Side-chain swaps in a nanobody against general stress protein 14

The starting design is a nanobody that sets all three CDR loops against general stress protein 14 from Bacillota. All structures and binding changes here are computed predictions, not laboratory measurements.

Target: MNHLIIFAHPNQKSFGKGIVDTLVKASKEKRANVNVRDLYEIKFDSILKPDDFVAFQSGKIPEDIATEQEHIKWADIITFVYPVWWASFPAILKGYVDRVFSYGFAYEYVDGAPNGLLKGKKALLFSTTGTPNEIYSANGTHNSMKQTVDQGIFNFSGIEEVNHTFFGAVPYVTDEIREDYLKEVSKIVKEIL

Starting nanobody: EVQLVESGGGLVQAGGSLRLSCAASGFVVSVGIMYWYRQAPGKEREWVAAISTSGITSYADSVKGRFTISRDNSKNTVYLQMNSLKPEDTAVYYCNVELVYLPGFHEDYWGQGTQVTVSS

Structure prediction before any mutation:
Amino acid sequence: MNHLIIFAHPNQKSFGKGIVDTLVKASKEKRANVNVRDLYEIKFDSILKPDDFVAFQSGKIPEDIATEQEHIKWADIITFVYPVWWASFPAILKGYVDRVFSYGFAYEYVDGAPNGLLKGKKALLFSTTGTPNEIYSANGTHNSMKQTVDQGIFNFSGIEEVNHTFFGAVPYVTDEIREDYLKEVSKIVKEIL
Amino acid sequence: EVQLVESGGGLVQAGGSLRLSCAASGFVVSVGIMYWYRQAPGKEREWVAAISTSGITSYADSVKGRFTISRDNSKNTVYLQMNSLKPEDTAVYYCNVELVYLPGFHEDYWGQGTQVTVSS
């Protein structure tokens, strides 16, 4: 099993980094091959620009986009680890999707209908919030994020199996609770591998 | 600059054949969704055929089995082979490309058209 982890947090001491470290360890214990793309560390260029359109129209893929697409082709499981900022992705992660999940690679239109091209792959999403889960569950924000991310990006791209885990109140809970969150990460990834 | 130039139209007798060509410049035909449309006098423009970026073809019911859309990437050209032509196929035929950048960001470009006239 080939496990690609896309990580989007500017702080190497973040709880999100703890999630990534847990995923790597648990994946290696299951003898999976693991590749981590730390978007802030590689300084991923997250702004889709006119030059990208010119390249695509010429039948070419910019080198940085092509590199990330090769990692996605290699993967059986794609995991996103990110903080929820403004009820959504950090900008660098949204830009990764904008540039890398390009037309003709992640999806196409056939007879006027979308057709996802990443069929057979599975997705895990581990998102962290400052807001407690009870609040976002009760006010529908978790459902909105599932509609826009799980369905609007992953299902749209042909990835039918999406598991999204929300970890709430991350800066306010005890260290013991954060450790329990990491145990849940390990359990979830070991079940899918 | 994206441009599409149709050719191959003309006068043909019912039951005859024509091959239309659509020469593209400013983009590679395999990265766009390519369409043929037609418009008869006094009628609305209607869809005829499509070829997706992955090469999947589709056709309007009125032309299924008689028309074939294809592309030649080496010539950056799309074709419409029209067989068993009927007088009701008489129209101006247009080539169209849909260039998709993102969901919700598409651009369409049209050729100037080529006249096909089928006499009884």

Numbering is sequential along each chain. CDR1 lies mainly beside target Gln57, and CDR2 meets the strand carrying target Glu108. CDR3 reaches target Leu48 and the aromatic residues Phe53, Tyr103, Tyr107, Tyr109 and Phe156. Each candidate is built from and compared with the reference, the best design so far.

What does asparagine in place of the binder's Tyr101 do? It ranks far lower. Both versions of this CDR3 residue rest on target Phe53 and hydrogen-bond to Gln57, so the contacts do not explain the drop. Asparagine may simply cover too little surface.

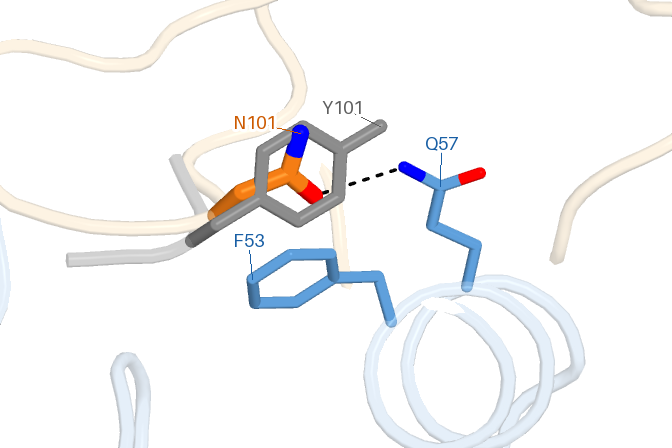
Asparagine (orange) replaces Tyr101 (gray) beside target Phe53 and Gln57 (blue). Here and below, any dashes link polar atoms that lie close in one sampled model; the text counts only contacts that most of the models share.

What about methionine in place of Val31, arginine in place of Ser58 and leucine in place of Tyr101? Together they are predicted to be deleterious. Arg58 in CDR2 gains a salt bridge to target Asp111, but Met31 in CDR1 gives up packing on target Gln57, and leucine cannot keep tyrosine's hydrogen bond. The losses may outweigh the gain.

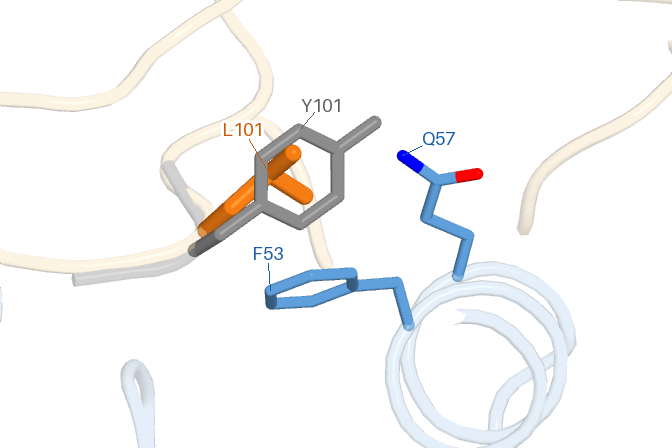
Leucine replaces Tyr101 near target Phe53 and Gln57.

How does lysine in place of Tyr101 fare? It is predicted to be neutral. Lysine keeps both the packing on target Phe53 and the hydrogen bond to Gln57. Its long carbon chain may supply surface that asparagine lacks.

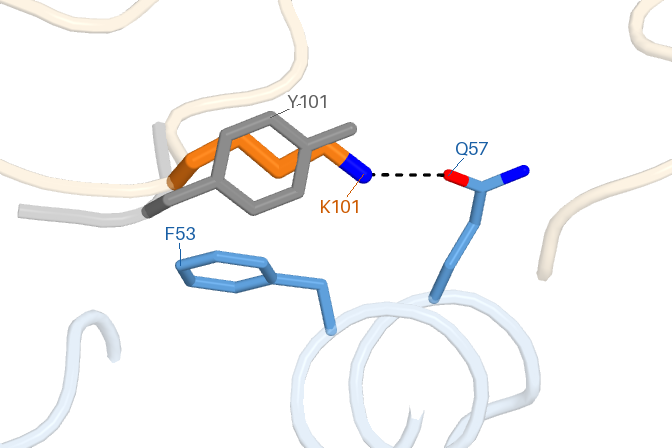
Lysine replaces Tyr101 by target Phe53 and Gln57.

What happens with glycine in place of Leu102? The candidate ranks about level. CDR3 loses its packing on target Leu48 and Asp98, while binder Gly26 gains a backbone hydrogen bond to target Gln57. Either leucine adds little or the new bond compensates.

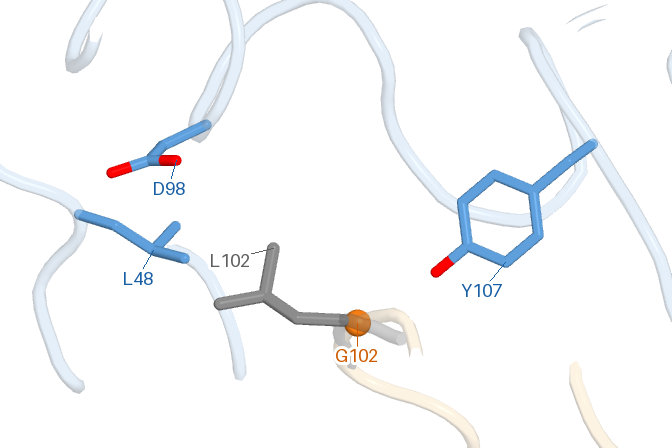
Glycine replaces Leu102 near target Leu48, Asp98 and Tyr107.

And tryptophan in place of Tyr101? The ranking hardly moves, leaving the starting design as the reference. The larger ring lies against target Phe53 and Gln57 without the hydrogen bond, suggesting that bulk matters more here than that bond.

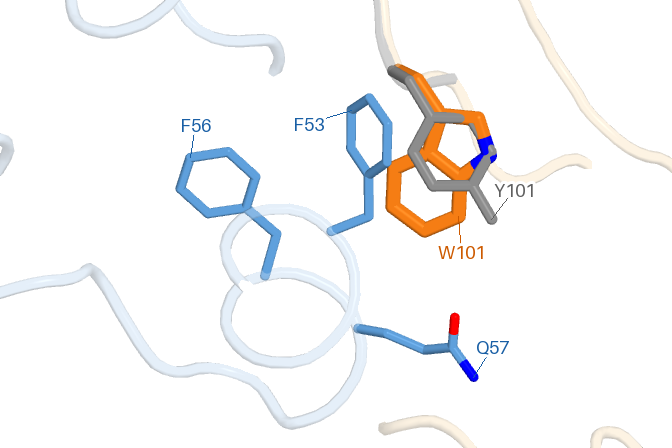
Tryptophan replaces Tyr101 beside target Phe53, Phe56 and Gln57.

What comes of asparagine in place of both Ser52 and Thr53? This CDR2 pair ranks higher and becomes the reference. Where serine only grazes the target strand, Asn52 hydrogen-bonds to its Glu108 and the backbone of Tyr109. Asn53 stays against target Tyr103 and bonds to it instead of Glu108, and binder Ser58 settles onto target Asp111. Amides can both donate and accept hydrogen bonds, which probably suits this polar patch, though neither swap is tested alone.

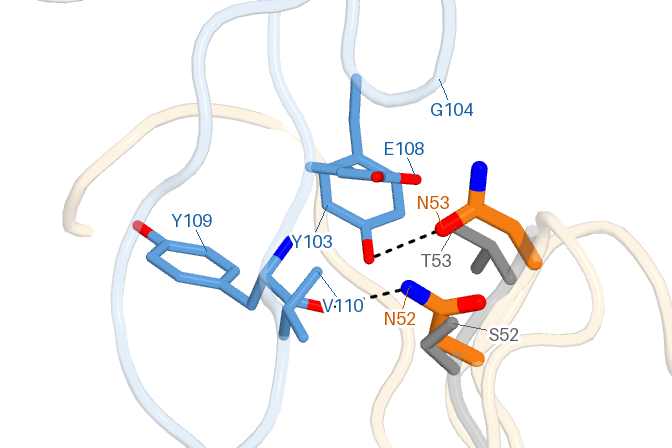
Asparagines replace Ser52 and Thr53 near target Tyr103, Glu108 and Tyr109.

Does threonine in place of the binder's Ser58 matter? It is predicted to be neutral and is not kept. Either small hydroxyl side chain rests against target Asp111.

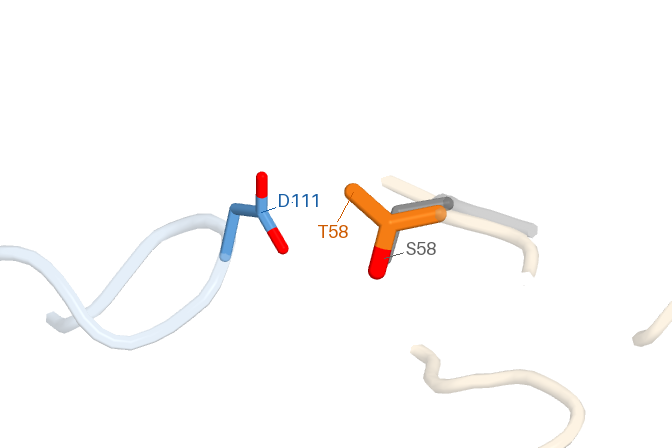
Threonine replaces binder Ser58 beside target Asp111.

What about tyrosine in place of Gly26, isoleucine in place of Val100 and serine in place of Glu107? The set is predicted to destabilize the complex greatly. Ile100 keeps valine's partners, target Tyr103, Tyr107 and Tyr109, and the other two positions make little contact before or after. However, the backbone hydrogen bond to target Gln57 passes from binder Val28 to Phe27, a CDR1 shift that may be costly.

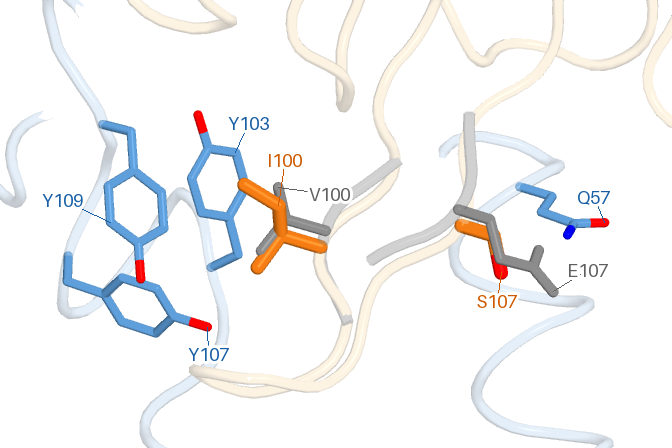
Isoleucine replaces Val100 and serine replaces Glu107, with target Gln57, Tyr103, Tyr107 and Tyr109.

How do tyrosine in place of Ser54, methionine in place of Tyr101 and asparagine in place of Leu102 fare? They rank far lower. The original residues engage target Glu108, Phe53, Gln57 and Leu48, but this candidate cannot be placed reliably on the target, so the cause stays open.

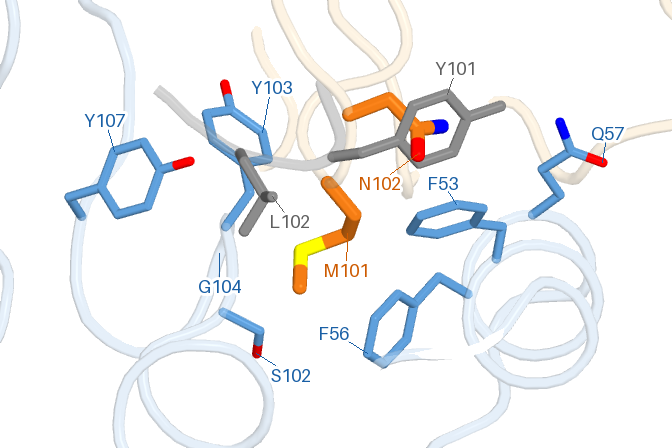
Methionine replaces Tyr101 and asparagine replaces Leu102, overlaid on the reference pose near target Phe53, Gln57 and Tyr103.

What follows from valine in place of Ile33, with threonine in place of both Ser54 and Ser58? The combination is predicted to be strongly deleterious. The threonines preserve the contacts with target Glu108 and Asp111, whereas the shorter Val33 in CDR1 loses its packing on target Tyr103 and Tyr109. That loss is the likeliest cause, although only the swap at 58 is known to be neutral alone.

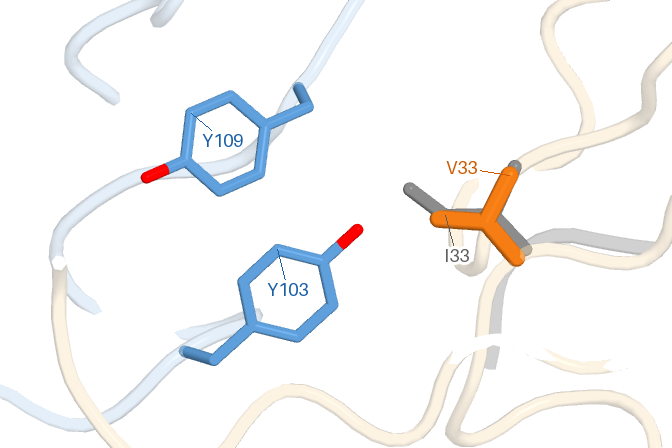
Valine replaces Ile33 near target Tyr103 and Tyr109.

And glycine in place of Leu99? It ranks far lower, with no dependable placement on the target. Leucine leans on target Gln57; glycine removes that side chain and may also make CDR3 too flexible.

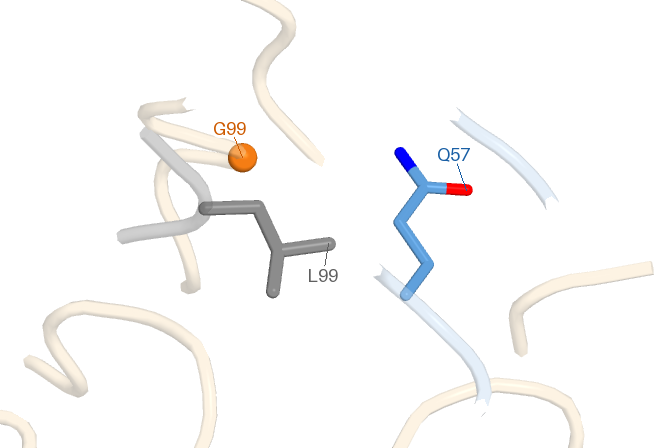
Glycine replaces Leu99 beside target Gln57.

What does glutamate in place of Pro103 do? It is predicted to destabilize the complex severely. Proline nestles against target Tyr107 and Phe156. Glutamate still meets Phe156 and makes a backbone hydrogen bond to Tyr107, but binder Val100 loses that tyrosine. A charge probably suits this aromatic patch poorly, and proline's rigidity may be missed.

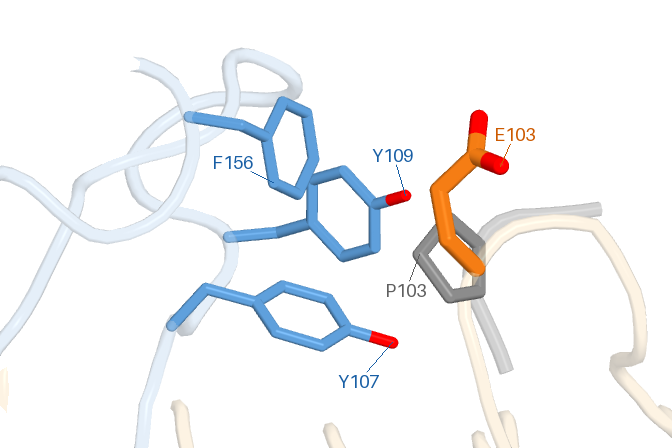
Glutamate replaces Pro103 among target Tyr107, Tyr109 and Phe156.

How about arginine in place of Leu102? The swap is predicted to be beneficial and joins the reference. Arginine keeps the contact with target Leu48, adds target Ser102, and hydrogen-bonds to the target backbone at Asp98 and Arg99. A long stalk ending in hydrogen-bond donors plausibly serves both roles. Elsewhere, binder Val31 and Tyr101 reach target Phe56, and Asn53 bonds to target Glu108.

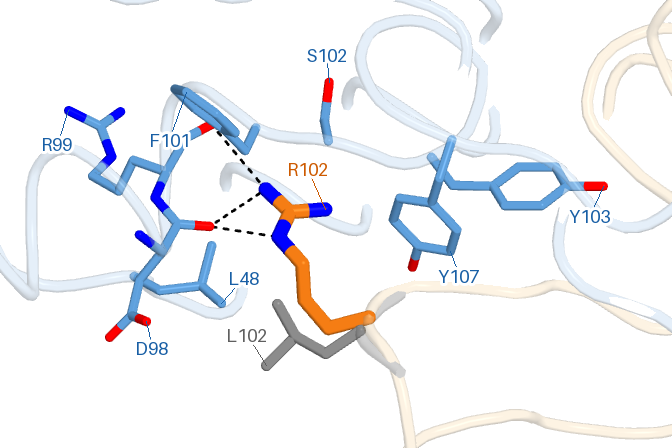
Arginine replaces Leu102 near target Leu48, Asp98, Arg99 and Ser102.

What happens with alanine in place of Val31, phenylalanine in place of Tyr101 and leucine in place of Phe105? The candidate ranks far lower. Leu105 still touches target Phe53, but positions 31 and 101 both leave target Phe56, and the hydrogen bonds from binder 101 to target Gln57 and from Asn53 to target Glu108 disappear. No single swap can be blamed.

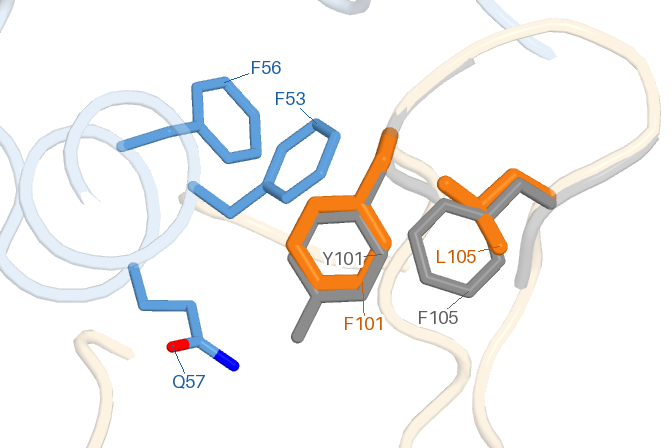
Phenylalanine replaces Tyr101 and leucine replaces Phe105 by target Phe53, Phe56 and Gln57.

What about aspartate in place of Ser54, asparagine in place of Ser58 and leucine in place of Pro103? These are predicted to be highly deleterious, and the binder's position becomes uncertain. Aspartate could repel target Glu108, serine's former partner, and losing proline could reshape CDR3, but both ideas are conjecture.

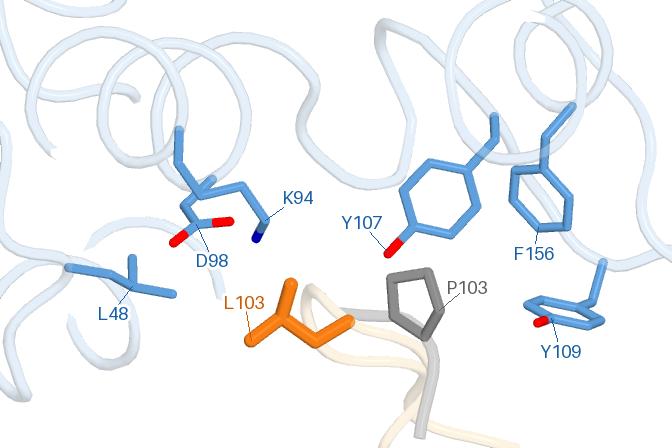
Leucine replaces Pro103 near target Tyr107, Tyr109 and Phe156.

How does glycine in place of Arg102 compare? It ranks lower. The packing on target Leu48 and Ser102 vanishes, along with the bonds to the target backbone. This fits the earlier candidates, in which glycine matches leucine and arginine outranks it.

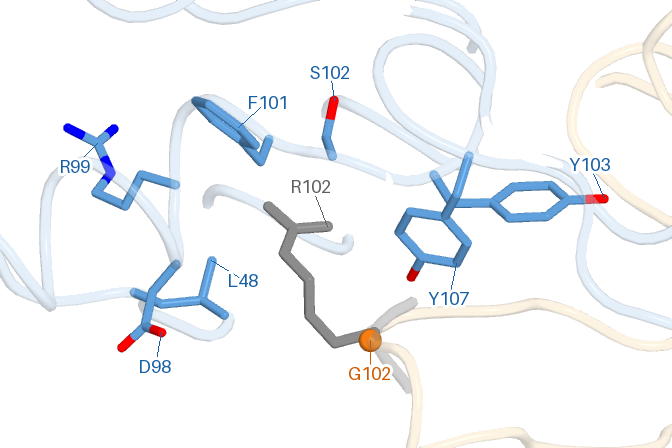
Glycine replaces Arg102 beside target Leu48, Asp98, Arg99 and Ser102.

What comes of phenylalanine in place of Leu99, isoleucine in place of Arg102 and serine in place of His106? These CDR3 swaps are predicted to stabilize the complex and are carried forward. Phe99 keeps target Gln57 and adds Phe56. Ile102 rests on target Leu48 and Asp98 without arginine's hydrogen bonds, and position 106 has no lasting target contact either way. The new aromatic pairing may drive the gain, but it is not tested separately.

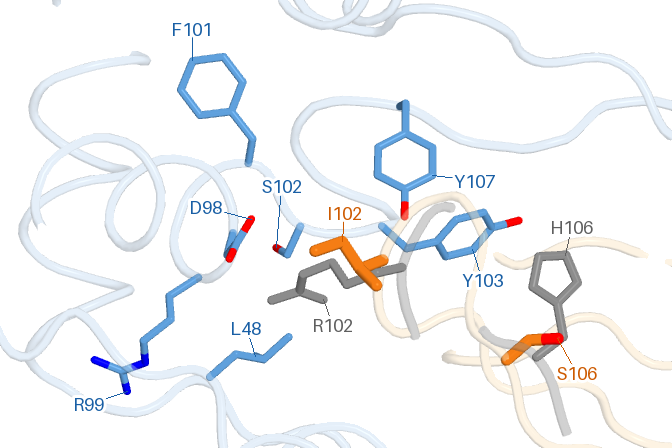
Isoleucine replaces Arg102 and serine replaces His106, with target Leu48 and Asp98.

And serine in place of both Asn52 and Ile102, with isoleucine in place of Val100? This candidate ranks lower. Ser52 loses the hydrogen bond to the backbone of target Tyr109, and binder Ser102 no longer reaches target Leu48 or Asp98. Ile100 keeps valine's contacts, while binder Ile33 slips off Tyr109. The serines are probably too short, though isoleucine may contribute.

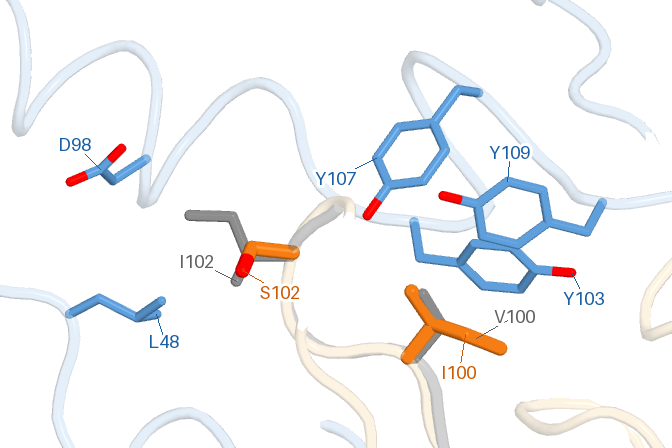
Isoleucine replaces Val100 and serine replaces Ile102 near target Leu48, Asp98, Tyr107 and Tyr109.

The best design overall carries Asn52, Asn53, Phe99, Ile102 and Ser106. It ranks far higher than the start, and its interface is predicted with confidence.

Final nanobody: EVQLVESGGGLVQAGGSLRLSCAASGFVVSVGIMYWYRQAPGKEREWVAAINNSGITSYADSVKGRFTISRDNSKNTVYLQMNSLKPEDTAVYYCNVEFVYIPGFSEDYWGQGTQVTVSS

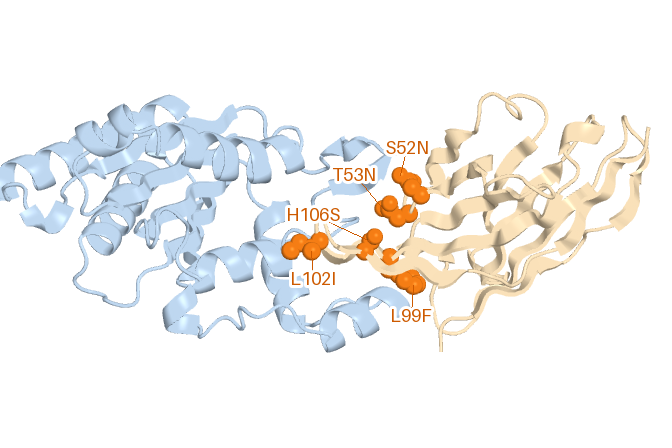
The final complex shows the target in pale blue, the binder in pale orange and the changed side chains as orange spheres.

What does this target want from a binder? The predictions favor a largely hydrophobic CDR3: Phe99 against target Phe56, Val100 among the target's tyrosines, Pro103 on target Tyr107 and Phe156, and Phe105 with a large or long residue at 101 over target Phe53. At binder 102, arginine and isoleucine both reach target Leu48 in high-ranking designs. In CDR2 they favor neutral hydrogen-bonding side chains, with Asn52, Asn53 and Ser54 meeting target Tyr109, Tyr103 and Glu108 respectively. In CDR1 they favor keeping Ile33 against the target's tyrosines and the backbone bond from Val28 to target Gln57.

The clearest things to avoid in the binder are glycine at 99, asparagine at 101 and glutamate at 103, each predicted to be strongly deleterious alone. Shortening Ile33 or Asn52 also looks unfavorable, though that evidence comes only from combined swaps.